The target is an HNH endonuclease, or possibly one domain of it, from a family of DNA-cutting enzymes. The binder is a 126-residue nanobody, numbered sequentially along its chain rather than by an antibody scheme.

Target sequence: MNKRKRLDDKLYKITRPKAIERDSIDGYPCCVICGAPATEVHHILPRGRGGTSELTNLACLCRYCHENLAHGVFAKETKRKLEAIIEERTKRYEEN

Starting nanobody: QVQLVESGGGLVQAGGSLRLSCAVSGRTEPIFMQGWFRQAPGKEREFVAGIFVIGGIDYVADSAKGRFTISRDNAKNSVYLQMDSLKPEDTALYYCAADGVFGGPNAFGPGGMDYWGQGTQVTVSS

Folding the sequences together gives this model.
């Protein structure tokens, strides 16, 4: 087992529920892109490409946006947009 | 019965600007996404720009990036396409489209949109 992966798994256990809380409205996680109910916690930079489970690398997405916008022909643009949105949301979340 | 009505098309010189509008009637809410597609004679209909209603996140096709801007007036359920630095290659019939069954891996594909306008012609002369 890769030591870096084990450390990231431990981080993810801490940050995943925080990402869900940050991206929730009235206790329900909502897709950052479209506002529909979220079904995924997406790594903006995927772990297979060097991404880690820092809170600023996690975004709640619905299945449609995850499969069709975060992957596929719009993946690079979606990554850039999510980075900007999640940076701001995380700052606000951590200030409280 | 939902109707999408485009306006703002016309004839313009290369380098000029046009602003397209799309009004939605027969329905006020909810709309999840709206967009613009275009079709030149002899070509397939292609995505130009789209916007998600709640989050306001937009996407613009590579051919229009930096020149076209999509925006939305939430109070009116209206979507706009500001087209700057127009080229003869932008000549096409422009369609407003909205909501529907979400398509496969090609977001904003024509098969994923349920509602279409009749189109407004944009002609860019040399």
């Amino acid at each position: 087992m890769n030591k870096r992966k084990r450390l990231d798994d431990k981080l993810y256990k801490i940050t995943r529920p925080k990402a869900i809380e940050r991206d929730s409205i009235d206790g329900y996680p909502c897709c950052v892109i479209c506002g529909a109910p979220a079904t995924e916690v997406h790594h903006i930079l995927p772990r297979g490409r060097g991404g880690t489970s820092e809170l600023t690398n996690l975004a709640c997405l619905c299945r449609y946006c995850h499969e069709n916008l975060a992957h596929g022909v719009f993946a690079k643009e979606t990554k850039r947009k999510l980075e900007a949105i999640i940076e701001e949301r995380t700052k606000r979340y951590e200030e409280n | 019965q939902v109707q999408l009505v485009e306006s703002g098309g016309g004839l313009v010189q290369a380098g000029g600007s046009l602003r397209l509008s799309c009004a939605v009637s027969g329905r006020t809410e909810p709309i999840f996404m709206q967009g613009w597609f275009r079709q030149a004679p002899g070509k397939e209909r292609e995505f130009v720009a789209g916007i998600f209603v709640i989050g306001g996140i937009d996407y613009v096709a590579d051919s229009a990036k930096g020149r076209f801007t999509i925006s939305r007036d939430n109070a009116k359920n209206s979507v706009y396409l500001q087209m700057d630095s127009l080229k003869p290659e932008d000549t096409a019939l422009y369609y407003c489209a909205a909501d529907g069954v979400f398509g496969g891996p090609n977001a904003f594909g024509p098969g994923g949109m349920d509602y279409w306008g009749q189109g407004t012609q944009v002609t860019v002369s040399s």

The site of interest combines loop residues, including the target's Ile25, Cys31 to Ala36 and Phe74, with helical ones such as Tyr64, Asn68, Leu69, Glu77, Thr78 and Lys81. All structures and binding outcomes here are computed predictions, not laboratory measurements.

Every replacement is in the binder, and each variant is compared with the reference, the best design so far. That is initially the starting nanobody, which cannot be placed reliably on the target and so has no contacts to report.

What happens with Phe52→Leu/Phe102→Pro, which removes an aromatic ring from both CDR2 and CDR3?

Result: Computed binding goes down. The variant has no reliable placement either, so contacts cannot explain the difference.

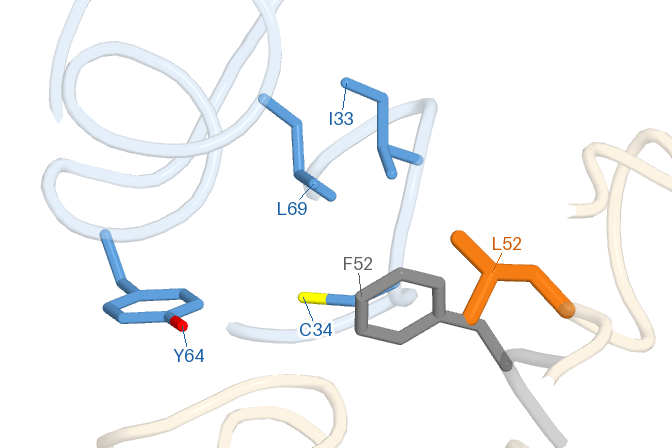
Phe52→Leu near the target's Ile33, Cys34, Tyr64 and Leu69, with old side chains gray, new ones orange and target residues blue. Throughout, dashed lines are the polar contacts of just the one model drawn; the discussion ignores those that don't recur across predictions.

How does CDR2 take Ile57→Lys/Tyr59→Ala, which adds a positive charge and trims a ring to a methyl group?

Result: A predicted loss. The binding position remains uncertain, and neither replacement can be singled out.

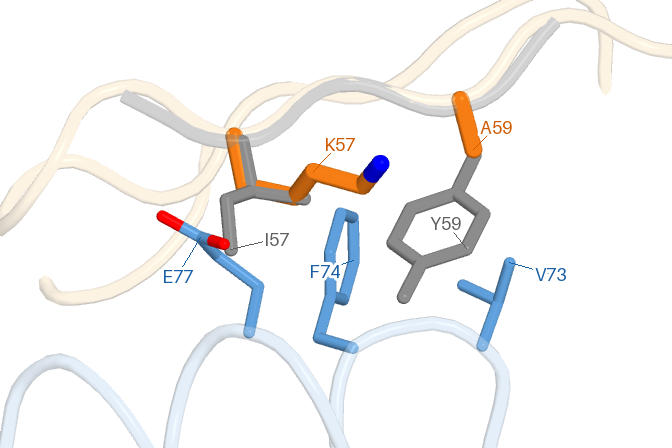
Ile57→Lys/Tyr59→Ala in superimposed designs, with the target's Val73, Phe74 and Glu77.

What about Tyr59→Ser/Pro105→Val, a small polar residue in CDR2 and a less constrained backbone in CDR3?

Result: This pair also lowers computed binding, with no dependable interface to show why.

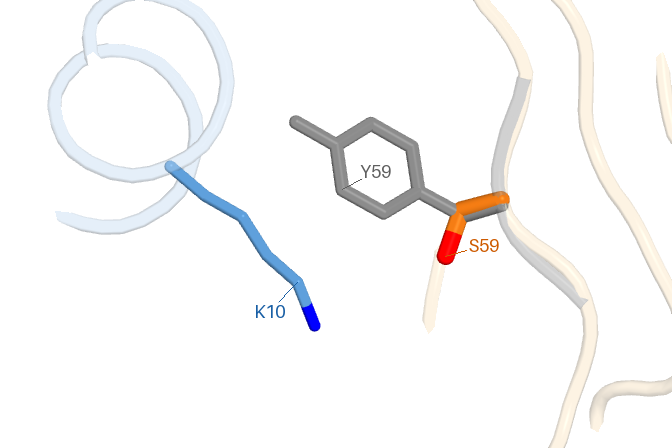
Tyr59→Ser in superimposed designs, with the target's Lys10.

Where does Phe52→Tyr/Tyr59→Asp lead, adding a hydroxyl to one CDR2 ring and exchanging another for an acid?

Result: To a predicted loss, and the nanobody still finds no settled position.

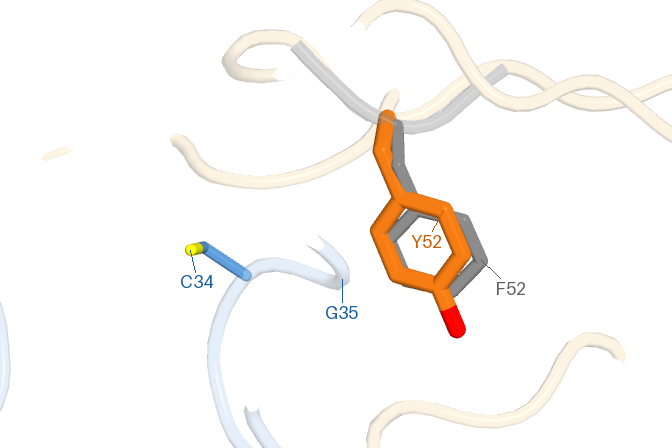
Phe52→Tyr in superimposed designs, with the target's Cys34 and Gly35.

And Tyr59→Asp/Gly103→Lys, which pairs that acid with a positive charge in CDR3?

Result: Computed binding falls, again without a credible placement. Every variant lacking Tyr59 has lost ground so far, though each carries a second replacement.

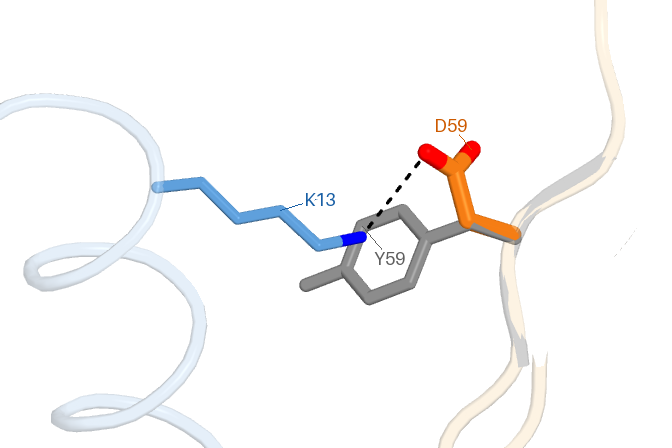
Tyr59→Asp in superimposed designs, with the target's Lys13.

What does Ala107→Pro do by restricting the CDR3 backbone?

Result: Predicted binding is essentially unchanged. With neither design reliably docked, this says little about how proline would fit an interface.

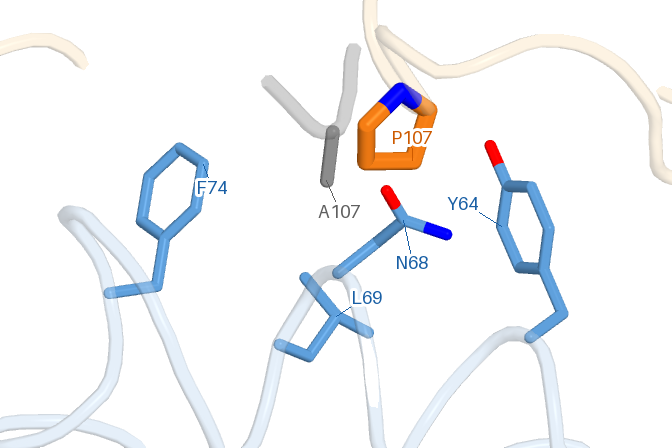
Ala107→Pro with the target's Tyr64, Asn68, Leu69 and Phe74.

How does Phe102→Leu/Gly103→Arg fare, changing two CDR3 neighbours that have no established contacts?

Result: A predicted gain, and this variant becomes the reference. The nanobody now has a defined position, with Leu102 against the target's Cys34 and Tyr64 and Arg103 just grazing Tyr64. Leucine may fit there better than a ring, or losing a flexible glycine may steady the loop; the pair shares the credit.

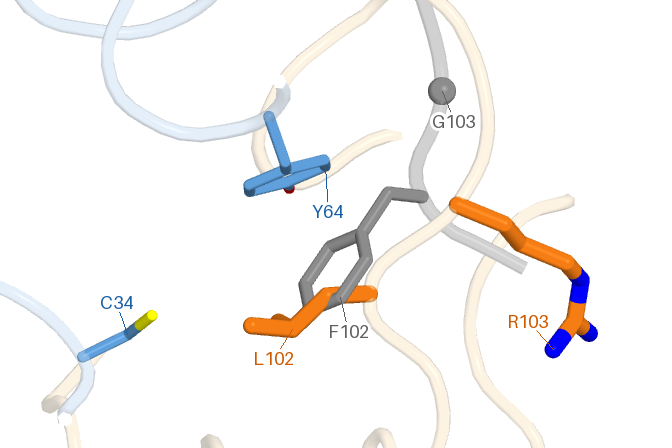
Phe102→Leu/Gly103→Arg with the target's Cys34 and Tyr64.

Leu102 now rests on the target's Cys34 and Tyr64, so what follows from changing it to its isomer, Leu102→Ile?

Result: Computed binding drops sharply, and the reliable placement disappears. Isoleucine is similarly hydrophobic but branches closer to the backbone, which suggests that shape matters here.

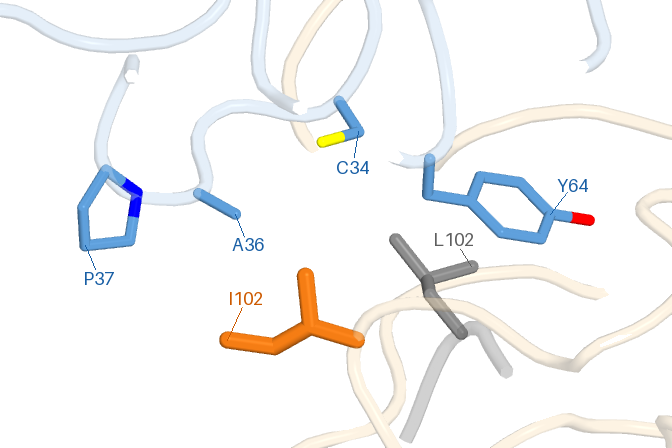
Leu102→Ile in superimposed designs, with the target's Cys34, Ala36, Pro37 and Tyr64.

In CDR2, Gly55 only brushes the target's Ile33, while the backbone of Asp58 hydrogen-bonds to its Lys81. What comes of Gly55→Trp/Asp58→Thr?

Result: Computed binding goes up, and both replacements are kept. Trp55 spreads over the target's Ile25, Ile33, Cys34 and Gly35 and hydrogen-bonds to the backbone of Cys31, while Thr58 retains the bond to Lys81. The binder's Phe47 gains contact with the target's Phe74 as Ala107 loses it. Tryptophan's broad ring and NH group plausibly suit this mix of nonpolar surface and exposed backbone, although it is not tested alone.

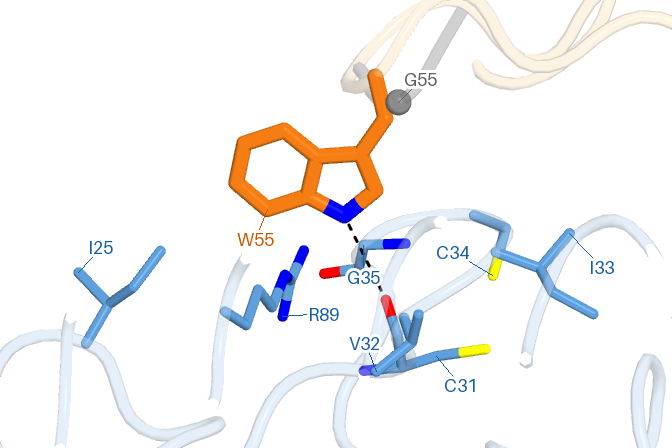
Gly55→Trp with the target's Ile25, Cys31 to Gly35, and Arg89.

Phe52 lies against the target's Ile33, Cys34, Tyr64 and Leu69. Tyr59 meets its Leu69, Phe74, Glu77 and Lys81 and hydrogen-bonds to Thr78. What is the effect of Phe52→Arg/Tyr59→Ile?

Result: A large predicted loss, leaving no trustworthy binding position. Arginine would bring charge into a mostly nonpolar patch, and isoleucine offers neither a ring nor a hydroxyl. Either could be responsible.

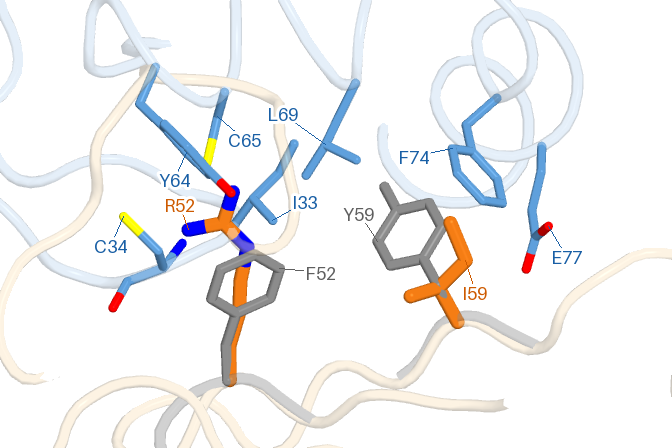
Phe52→Arg/Tyr59→Ile in superimposed designs, with target residues including Ile33, Tyr64, Leu69 and Phe74.

How does Ala107→Pro behave now that the alanine touches the target's Asn68 and makes a backbone hydrogen bond to its Tyr64?

Result: This time computed binding falls steeply. Pro107 touches Tyr64 without the hydrogen bond, and the binder's Phe47 leaves the target's Phe74. Proline lacks a backbone NH and limits loop geometry, costs that probably stayed hidden while there was no defined interface to disturb.

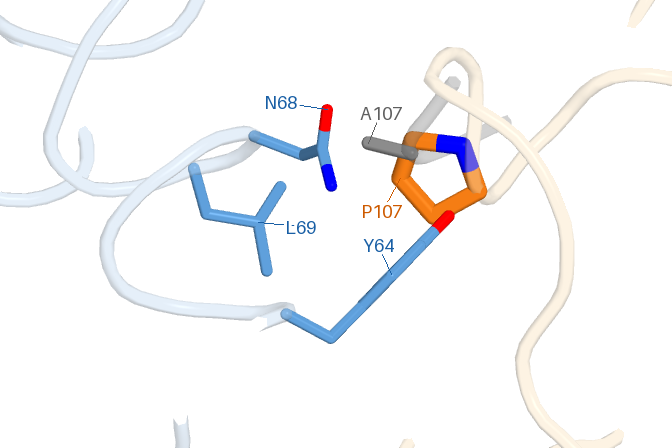
Ala107→Pro with the target's Tyr64, Asn68 and Leu69.

Ile54 in CDR2 sits against the target's Cys34 and Gly35. What does the long, charged side chain of Ile54→Arg do?

Result: It brings a predicted gain and joins the reference. Arg54 touches only Gly35 and forms no salt bridge. In CDR3, however, Ala107 regains the target's Phe74, and Phe108 adds a backbone hydrogen bond to its Tyr64. The benefit may therefore come indirectly, from how the nanobody sits.

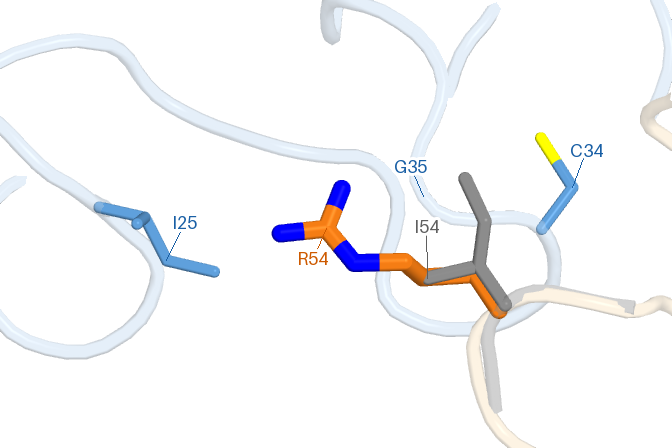
Ile54→Arg with the target's Ile25, Cys34 and Gly35.

Tyr59 still lies along the target's Leu69, Phe74, Glu77 and Lys81 and bonds to Thr78, while Pro105 hardly reaches its Asn68. How does Tyr59→Phe/Pro105→Trp compare?

Result: The predicted loss is large. Phe59 keeps the same neighbours but cannot hydrogen-bond to Thr78. New hydrogen bonds, from the Trp105 backbone to Asn68 and from Arg54 to the backbone of the target's Gly35, evidently do not compensate.

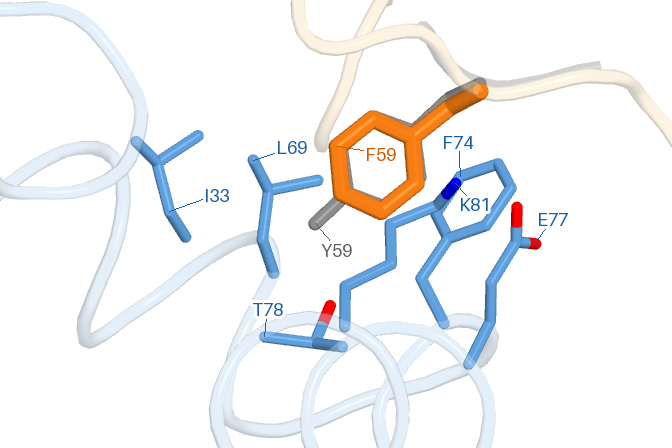
Tyr59→Phe with the target's Ile33, Leu69, Phe74, Glu77, Thr78 and Lys81.

Leu102 contacts the target's Cys34 and Tyr64, and Ala107 touches its Asn68 and Phe74, with a backbone hydrogen bond to Asn68. What happens with Leu102→Trp/Ala107→Pro?

Result: Computed binding goes far down. Trp102 holds no lasting contact, and Pro107 merely skims Tyr64 and Asn68. The binder's Phe32 picks up Cys34, but its Phe52 and Phe108 lose their respective contact and bond with Tyr64, and Ile57 leaves the target's Ile85. The interface seems to shift broadly. Proline was already costly alone, so tryptophan's share is unclear.

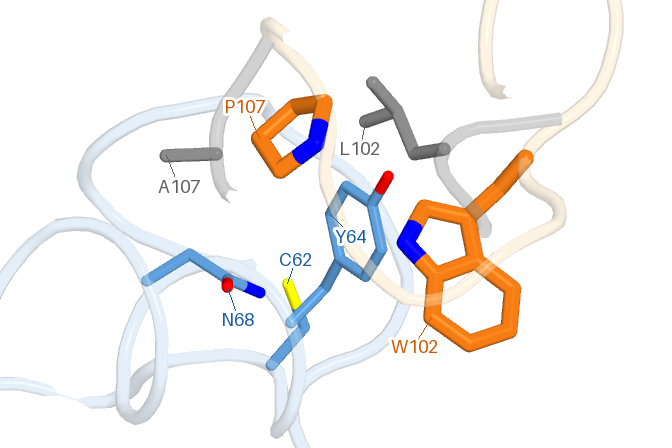
Leu102→Trp/Ala107→Pro in superimposed designs, with the target's Cys62, Tyr64 and Asn68.

What does Tyr59→Phe do by itself, given tyrosine's ring contacts and its hydrogen bond to the target's Thr78?

Result: A predicted loss, milder than with Trp105 alongside. The ring keeps its contacts, Phe52 adds the target's Cys65, and the backbone of the binder's Asn106 bonds to Asn68, but the Thr78 bond is gone. That points to a useful hydroxyl, and suggests Trp105 carried a cost of its own.

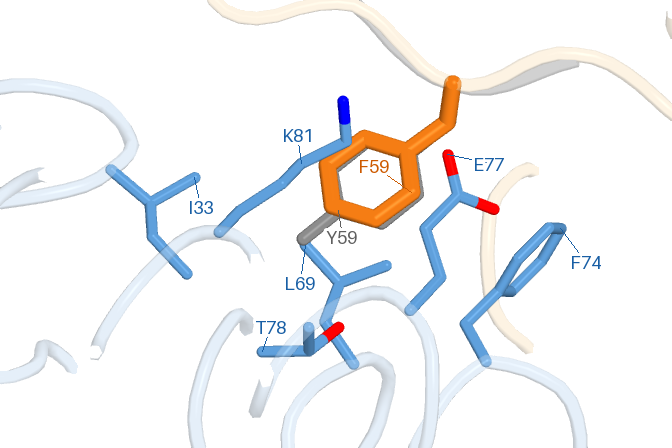
Tyr59→Phe alone, with the target's Ile33, Leu69, Phe74, Glu77, Thr78 and Lys81.

And the reverse exchange, Phe52→Tyr, on the ring that touches the target's Ile33, Cys34, Tyr64 and Leu69?

Result: Computed binding declines sharply. Tyr52 loses contact with Tyr64, Phe108 loses its backbone bond to the same residue, and Ala107 leaves the target's Phe74. The added hydroxyl finds no hydrogen-bond partner on the target and probably crowds a snug, nonpolar spot.

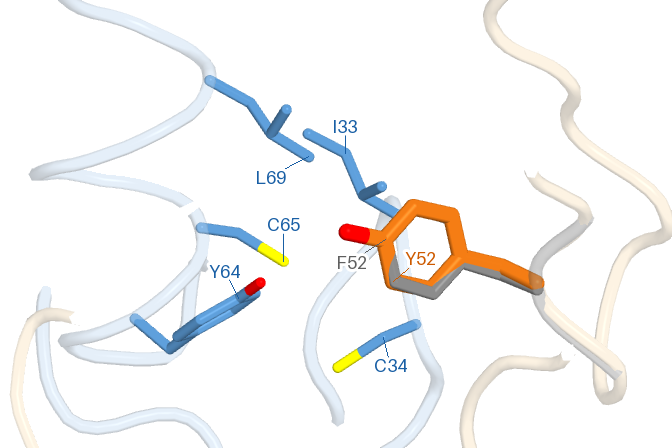
Phe52→Tyr with the target's Ile33, Cys34, Tyr64, Cys65 and Leu69.

In CDR3, Asp99 has no persistent target contact and Pro105 only grazes the target's Asn68. What does Asp99→Ala/Pro105→Glu change?

Result: Computed binding rises, making this the reference. Ala99 stays clear of the target and Glu105 still only grazes Asn68, while Trp55 adds the target's Val32. These contacts do little to explain the gain, and the two replacements cannot be separated.

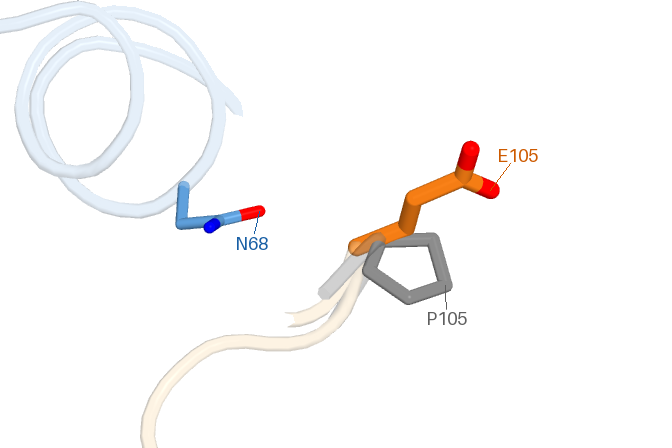
Pro105→Glu with the target's Asn68.

That variant is the best overall, with a confidently modelled interface and a large predicted gain over the start. It carries Ile54→Arg/Gly55→Trp/Asp58→Thr in CDR2 and Asp99→Ala/Phe102→Leu/Gly103→Arg/Pro105→Glu in CDR3.

Final nanobody: QVQLVESGGGLVQAGGSLRLSCAVSGRTEPIFMQGWFRQAPGKEREFVAGIFVRWGITYVADSAKGRFTISRDNAKNSVYLQMDSLKPEDTALYYCAAAGVLRGENAFGPGGMDYWGQGTQVTVSS

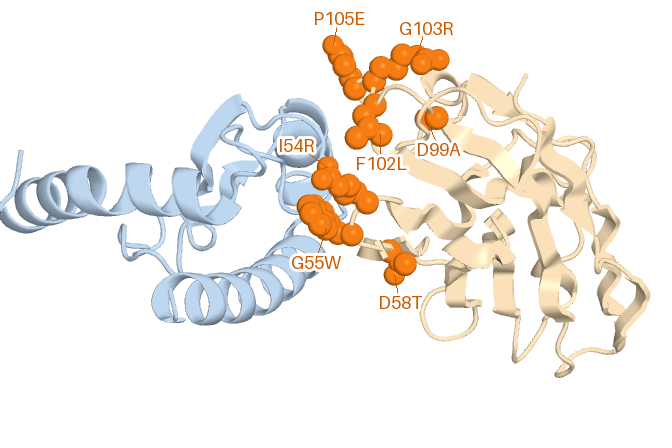
The final complex, with the target pale blue, the binder pale orange and side chains that differ from the start as orange spheres.

The predictions favor a binder whose CDR2 presents three aromatic side chains, each matched to its surroundings. Position 52 suits phenylalanine against the target's Ile33, Cys34, Tyr64 and Leu69. Position 59 suits tyrosine, with its ring beside Leu69 and Phe74 and its hydroxyl bonded to Thr78. Tryptophan at 55, though introduced with Thr58, appears well matched to Ile25 and the loop from Cys31 to Gly35. Around these, arginine is preferred to isoleucine at 54, Ile57 touches the target's Ile33 and Ile85, and the framework's Lys65 forms a salt bridge with the target's Glu77.

In CDR3, they favor leucine at 102 against the target's Cys34 and Tyr64, alanine at 107 against its Asn68 and Phe74, and a loop shape that lets the backbones of Gly104 and Phe108 bond to Asn68 and Tyr64. They argue against adding a hydroxyl at 52, removing the one at 59, isoleucine at 102, proline at 107 in a docked loop, and probably tryptophan at 105.